Substitutions in a minibinder against a phage head-tail adaptor

The target is the phage head-tail adaptor (modular protein) from Hyphomicrobiales.

Target sequence: MCKCGADFASSANTRIAVQSFVATDDDAGGREETWQDAFSAWAVVEPMAGREIYVNAQLQSRVDARITIRYRADLSDTTQAAKNRVKVGTRTYNITAVRNLSGDMKTEGTEFQQLFCVEGEPS

Starting binder sequence: SNEEIEEALRFGENVLLKAPYFSAEILRAFLAEFKRRFEAYPGKSELQKDEYERIVADFEDAIRRQ

The predicted pose of the binder on its target:
């Protein structure tokens, strides 16, 4: 039985931290490049086994996980979302594409986001 | 504790995912309960406060849509 938005609620039991890359000037004349927590959320994390998936008519040649959260405007654009990474426990996921979905999880909308991710190196 | 704060945030998220099934009056009651649960515990991070404010705004939007 498929339950779209209601299944998200019962399945969104994974805590994630979304981090942004921040380059700051330090007081020693150098440049600090760090990942900083941008927000935390409850999410559904679905392993995708490195498969190829079309997202927004563009081929994602490797997808290791699809991470679904409630919609956020600051992640709605793939280029901006790709400046972030997702921490799930000890695993690190780099965002390569975003699909913005309505409550039916099928059509474009502003209720949910699917983040299509490639597992990266911990740092 | 941090776990109790995160569970309060989850309560709010779970209600919002079912919001189309609730009347505005029921949503207002759930919003009040969400606020009470979140406000019960000290030591909130700035990220948790931001998450709280977004959930509150989404409750208010859901109520308006009813």
């Amino acid at each position: 039985m498929c339950k779209c938005g209601a299944d998200f609620a019962s399945s969104a039991n994974t805590r994630i931290a979304v981090q942004s890359f921040v380059a700051t000037d330090d007081d020693a004349g150098g440049r600090e490049e760090t990942w900083q927590d941008a927000f935390s959320a409850w999410a559904v994390v679905e392993p995708m086994a490195g498969r190829e998936i079309y997202v927004n008519a563009q081929l994602q040649s490797r997808v290791d996980a699809r991470i679904t959260i409630r919609y956020r405007a600051d992640l709605s654009d793939t280029t901006q979302a790709a400046k972030n990474r997702v921490k799930v426990g000890t695993r690190t996921y780099n965002i390569t594409a975003v699909r913005n979905l309505s409550g039916d999880m099928k059509t474009e909308g502003t209720e949910f986001q699917q983040l299509f991710c490639v597992e990266g190196e911990p740092s | 504790s941090n776990e109790e704060i995160e569970e309060a945030l989850r309560f709010g998220e779970n209600v919002l995912l079912k919001a189309p099934y609730f009347s505005a009056e029921i949503l207002r009651a759930f919003l009040a309960e969400f606020k009470r649960r979140f406000e019960a515990y000290p030591g909130k991070s700035e990220l948790q406060k931001d998450e709280y404010e977004r959930i509150v705004a989404d409750f208010e939007d859901a109520i308006r849509r009813q």

All structures and outcomes described here are computed, so each verdict reflects a predicted interface and not a measured affinity.

The first mutant, N14→L in binder helix 1, ranks lower than the starting design. The asparagine only grazes target A9, and with leucine the binder cannot be placed on the target with confidence. So faint a contact does not explain the loss, and N14 stays.

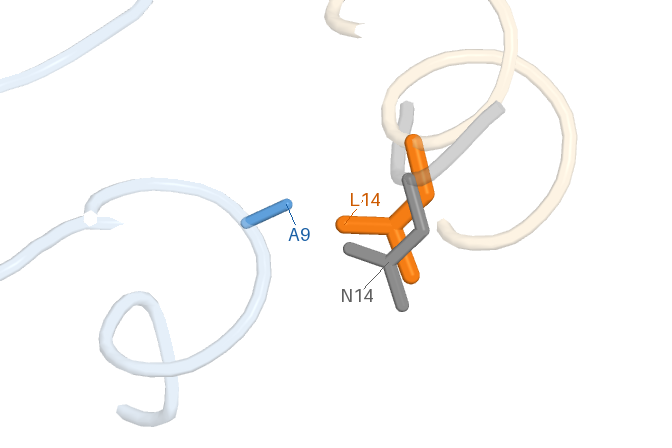
The N14→L substitution beside target A9, with the old side chain in gray, the new one in orange and the target in blue. The close-ups each come from a single predicted structure, whose polar contacts are dashed; the text follows the consensus of the predictions, so the two can differ.

N14→Y, at the same position, is predicted to be damaging relative to the start. A large aromatic ring replaces the small amide near target A9, and no reliable complex emerges. The position may have little room for extra bulk, although no dependable model shows a clash.

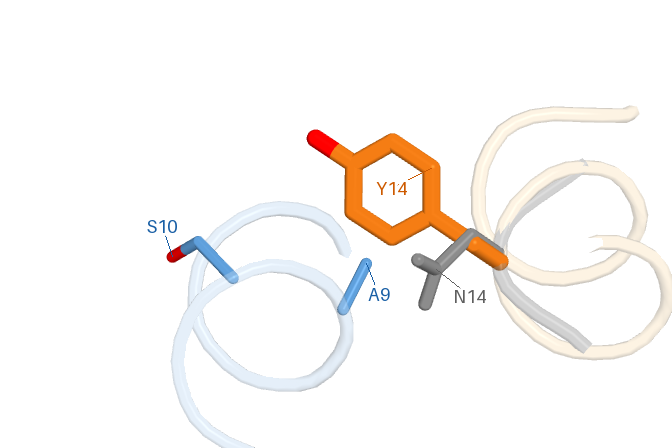
N14→Y, overlaid on the earlier design's pose, with target A9 and S10.

I26→E, in binder helix 2, outperforms the starting design in silico. Neither isoleucine nor glutamate holds a steady contact with the target, but elsewhere binder E6 comes to rest against target W42. Any effect of trading a hydrophobic side chain for a charged one here is presumably indirect, and the contacts do not reveal its route. This mutant becomes the best design so far.

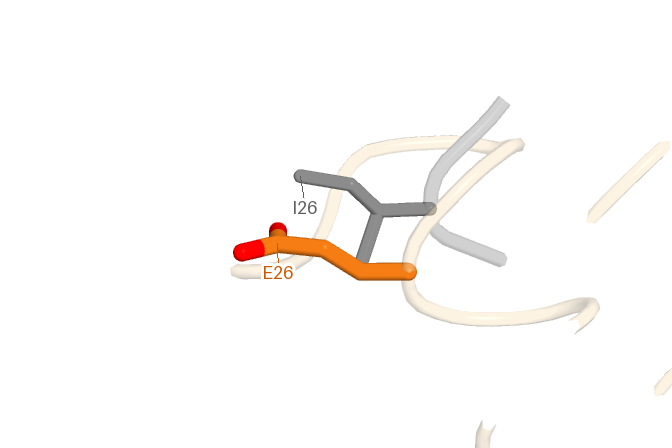
I26→E, with no target residue close enough to be drawn.

With E51→D in binder helix 3, predicted affinity is far lower than for the best design so far. The glutamate forms a salt bridge with target R15, whereas the aspartate mutant has no convincing binding mode. Aspartate keeps the negative charge but is one methylene shorter, which suggests that reach matters as well as charge. E51 is retained.

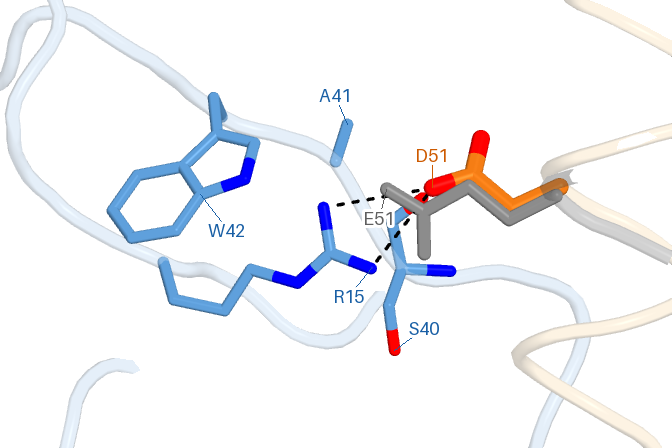
E51→D with target R15, S40, A41 and W42.

The D58→H mutant, also altered in helix 3, is predicted to bind much more weakly. The aspartate pairs with target R70 in a salt bridge, and with histidine the placement of the binder becomes uncertain. A bulkier, mostly neutral imidazole is probably a poor replacement for a carboxylate next to a positive guanidinium group. The substitution is dropped.

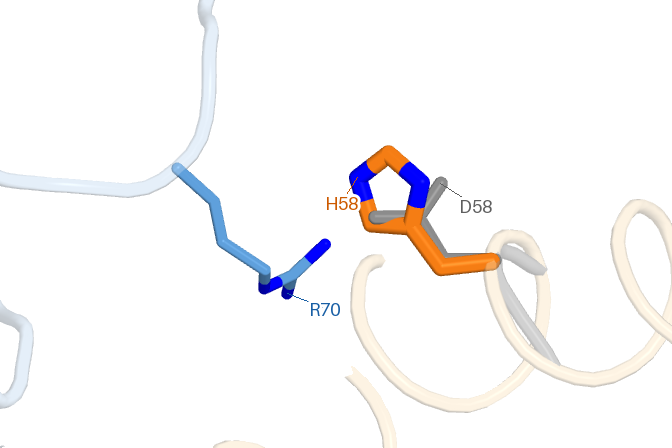
D58→H, superimposed on the earlier design's pose, with target R70.

L17→S, in binder helix 1, ranks far lower than the best design so far. The leucine nestles against target F8, R70 and F112, while the serine mutant yields no trustworthy complex. Two aromatic rings and the aliphatic stem of an arginine offer a largely nonpolar surface, which a small polar side chain probably leaves uncovered. Serine is not adopted.

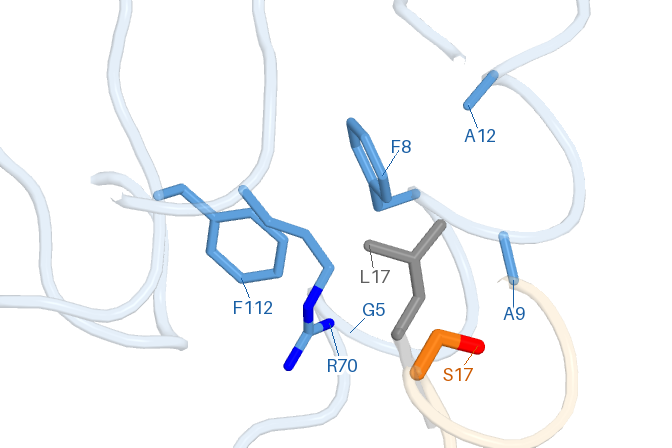
L17→S with target G5, F8, A9, A12, R70 and F112.

R10→K, in binder helix 1, is predicted to be advantageous. The arginine hydrogen-bonds to target N13 and lies against target W42. Lysine preserves both interactions and also settles against N13. Its slimmer, unbranched chain may fit this site more closely while still offering a positive charge and a hydrogen-bond donor. K10 is carried forward alongside E26.

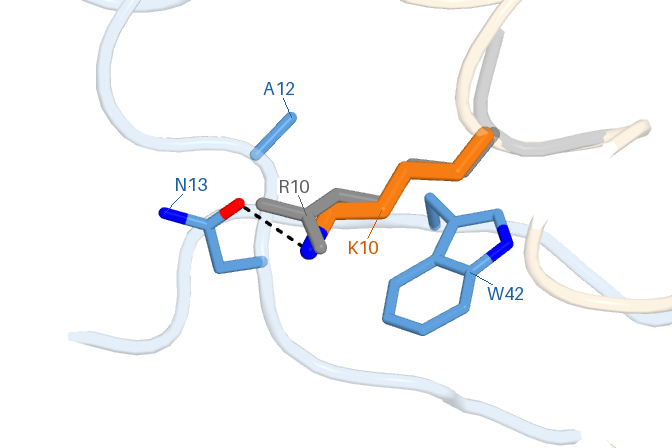
R10→K with target A12, N13 and W42.

With L17→M in helix 1, predicted affinity is higher. In the best design so far, the leucine touches target F8, A9, R70 and F112. Methionine keeps R70 and F112 and exchanges the other two for target A12 and I69. Together with the serine result, this suggests that the site favors a sizeable hydrophobic group, and that a longer, more flexible one follows its contours better. The best design so far now carries E26, K10 and M17.

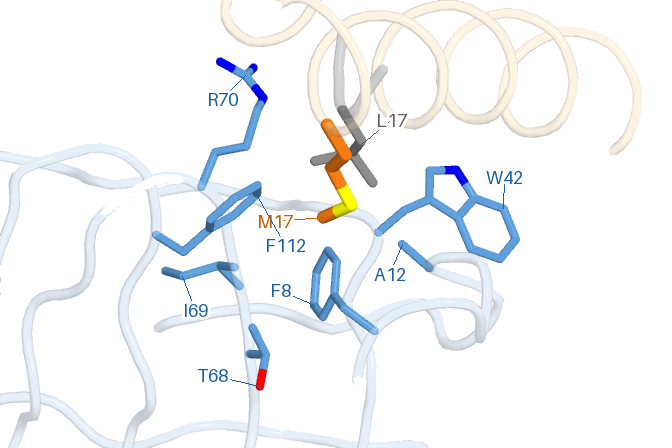
L17→M with target F8, A12, W42, T68, I69, R70 and F112.

L9→W, in binder helix 1, underperforms that design in silico by a wide margin. The leucine only brushes target R15 and W42, whereas tryptophan presses against both and against target S40. Binder P20 also gains a contact with target G103, and binder E51 a salt bridge with target R72. However, binder E6 loses its packing with R15 and W42 and its backbone hydrogen bond with W42. The indole appears to crowd E6 out of interactions worth more than those gained, and L9 is kept.

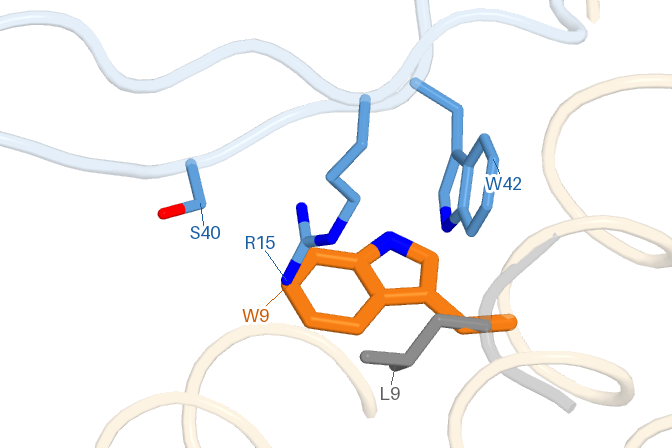
L9→W with target R15, S40 and W42.

The L9→F mutant ranks lower than the best design so far. Like leucine, phenylalanine makes only glancing contact with target R15 and W42. Meanwhile binder E6 no longer lies against W42, and binder N14 loses both its packing with target A12 and its hydrogen bond to that residue's backbone. Both aromatic substitutions thus disturb E6, suggesting that a ring at position 9 unsettles the seating of helix 1, more severely when it is larger.

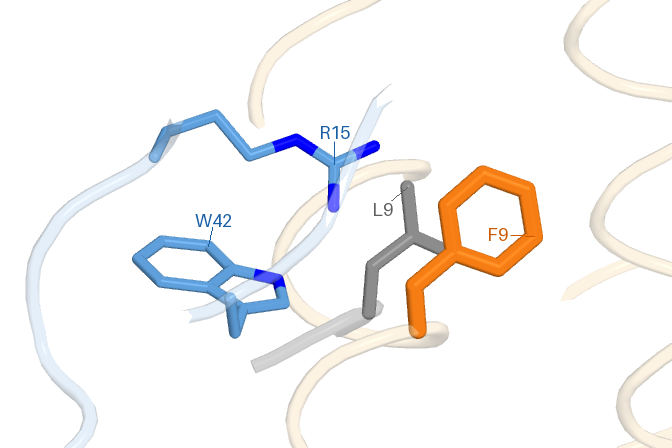
L9→F with target R15 and W42.

R54→W, in binder helix 3, is predicted to be severely damaging. The arginine sits near the like charges of target R70 and R72, yet it lies along R72 and hydrogen-bonds to the backbone of target Y71. With tryptophan, the binder finds no well-defined position. The rigid ring probably cannot reproduce the interactions of a long, flexible donor, and R54 remains.

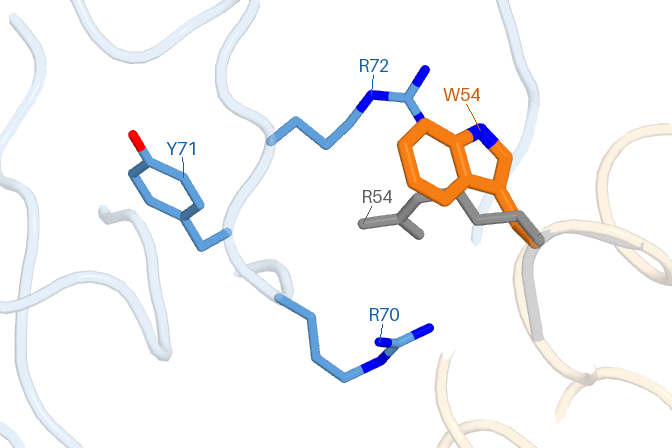
R54→W, overlaid on the earlier design's pose, with target R70, Y71 and R72.

For E13→D in binder helix 1, predicted affinity is much lower. Both acids contact target R70 and form a salt bridge with it, so the differences lie elsewhere. Binder E6 loses its packing against target R15 and W42, and binder D58 its packing against R70. One interpretation is that the binder must shift for the shorter aspartate to reach its partner, loosening the surrounding interface. The glutamate stays.

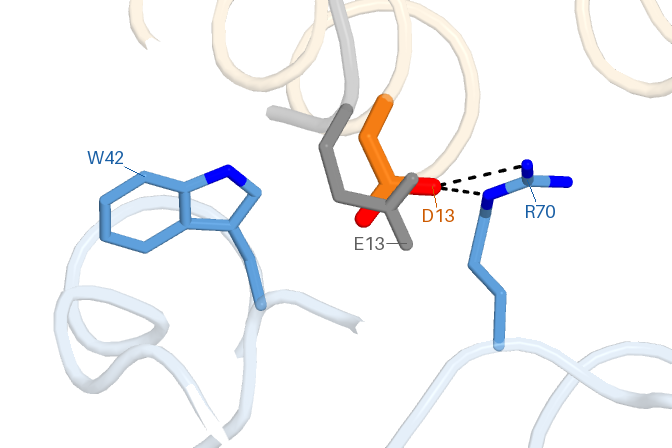
E13→D with target W42 and R70.

The charge reversal R54→E, in helix 3, ranks far lower than the best design so far. Glutamate might seem a natural partner for target R70 and R72, but the mutant gives no credible bound arrangement. As with tryptophan, the likely cost is the arginine's fit along R72 and its hydrogen bond to the backbone of target Y71. These appear to outweigh any repulsion between the positive charges.

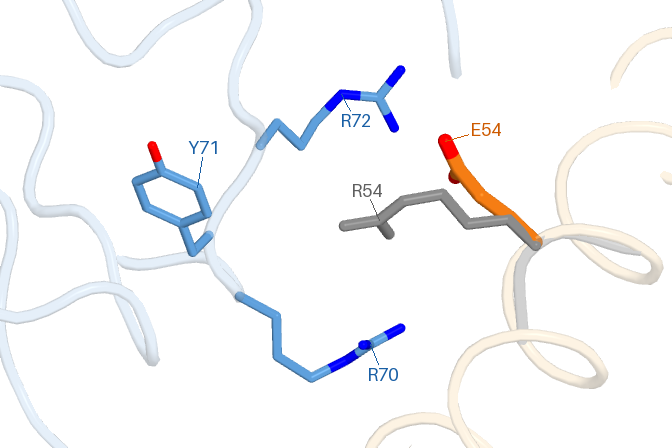
R54→E, superimposed on the earlier design's pose, with target R70, Y71 and R72.

The N14→Q mutant is predicted to bind more weakly. In the best design so far, this helix 1 asparagine rests against target A12 and hydrogen-bonds to its backbone. The longer glutamine instead lies against target A9 and hydrogen-bonds to the A9 backbone and to target N13. Binder M17 and K18 also gain contact with A9, but binder E6 loses its packing with target W42. All three replacements tried here are larger than asparagine and rank lower, which points to a preference for a compact side chain.

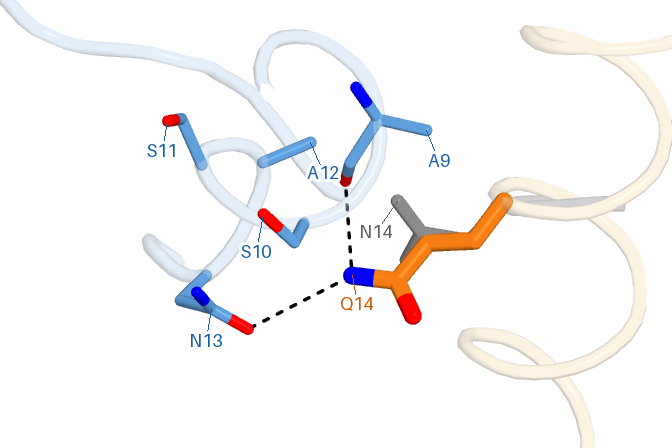
N14→Q with target A9, S10, S11, A12 and N13.

E51→T, in binder helix 3, is predicted to be strongly damaging. Threonine is short and uncharged, so it cannot replace the glutamate's salt bridge with target R15, and the complex is no longer modelled with confidence. Read with the aspartate mutant, this suggests that the position needs a negative charge on a side chain long enough to deliver it.

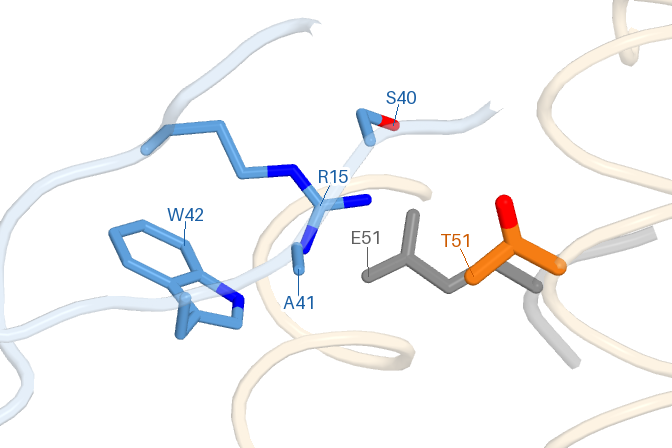
E51→T with target R15, S40, A41 and W42.

L47→W, in binder helix 3, greatly underperforms the best design so far in silico. The leucine leans on target D37, whereas tryptophan contacts target A38 instead. Binder E6 loses its packing with target R15 and W42, and binder R54 its packing with target R72. The bulky ring may tilt the binder enough to loosen contacts on two helices, and it is not carried forward.

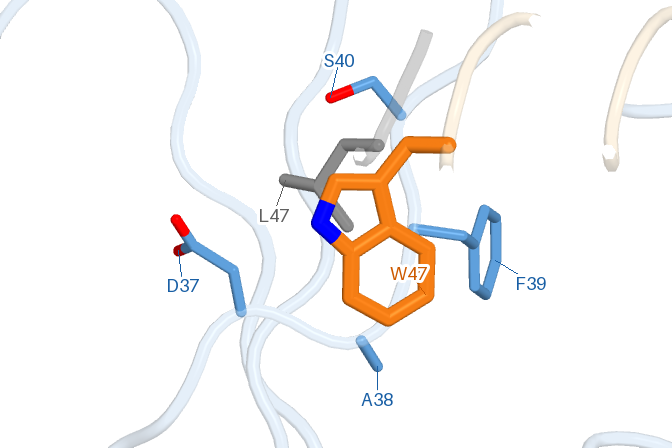
L47→W with target D37, A38, F39 and S40.

The best design overall combines I26→E, R10→K and L17→M. It ranks far higher than the start, and its interface is predicted with confidence.

Final binder sequence: SNEEIEEALKFGENVLMKAPYFSAEELRAFLAEFKRRFEAYPGKSELQKDEYERIVADFEDAIRRQ

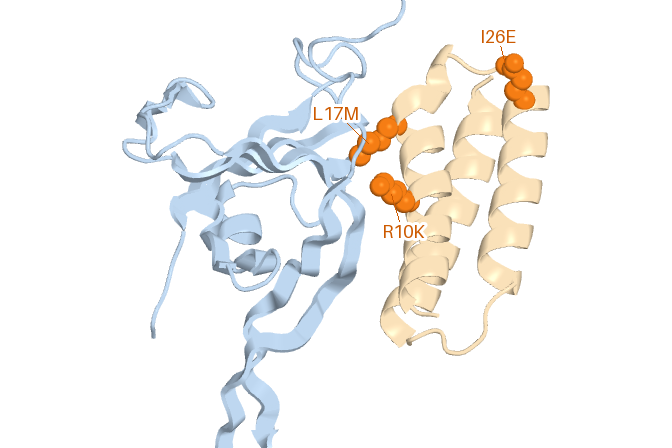
The whole final complex, with the target in pale blue, the binder in pale orange and the side chains that differ from the start as orange spheres.

The predictions favor a binder that uses helices 1 and 3 to meet two target arginines with acids: binder E6 and E51 pair with target R15, and binder E13 and D58 with target R70. Length appears to matter, since aspartate ranks far below glutamate at both 13 and 51. Around these salt bridges, the preferred binder residues are a flexible hydrophobic methionine at 17 against target A12, I69, R70 and F112, a lysine at 10 against target N13 and W42, a compact asparagine at 14 for the backbone of target A12, and an arginine at 54 for the backbone of target Y71. Away from the interface, glutamate is favored over isoleucine at binder position 26.

The predictions disfavor aromatic rings at binder positions 9, 14, 47 and 54, a small polar residue at 17, loss of the acid at 51 or 58, and charge reversal at 54. They also favor leaving binder E6 seated against target W42, because every lower-ranking mutant that still gives an interpretable complex loses that packing, even when it gains contacts elsewhere.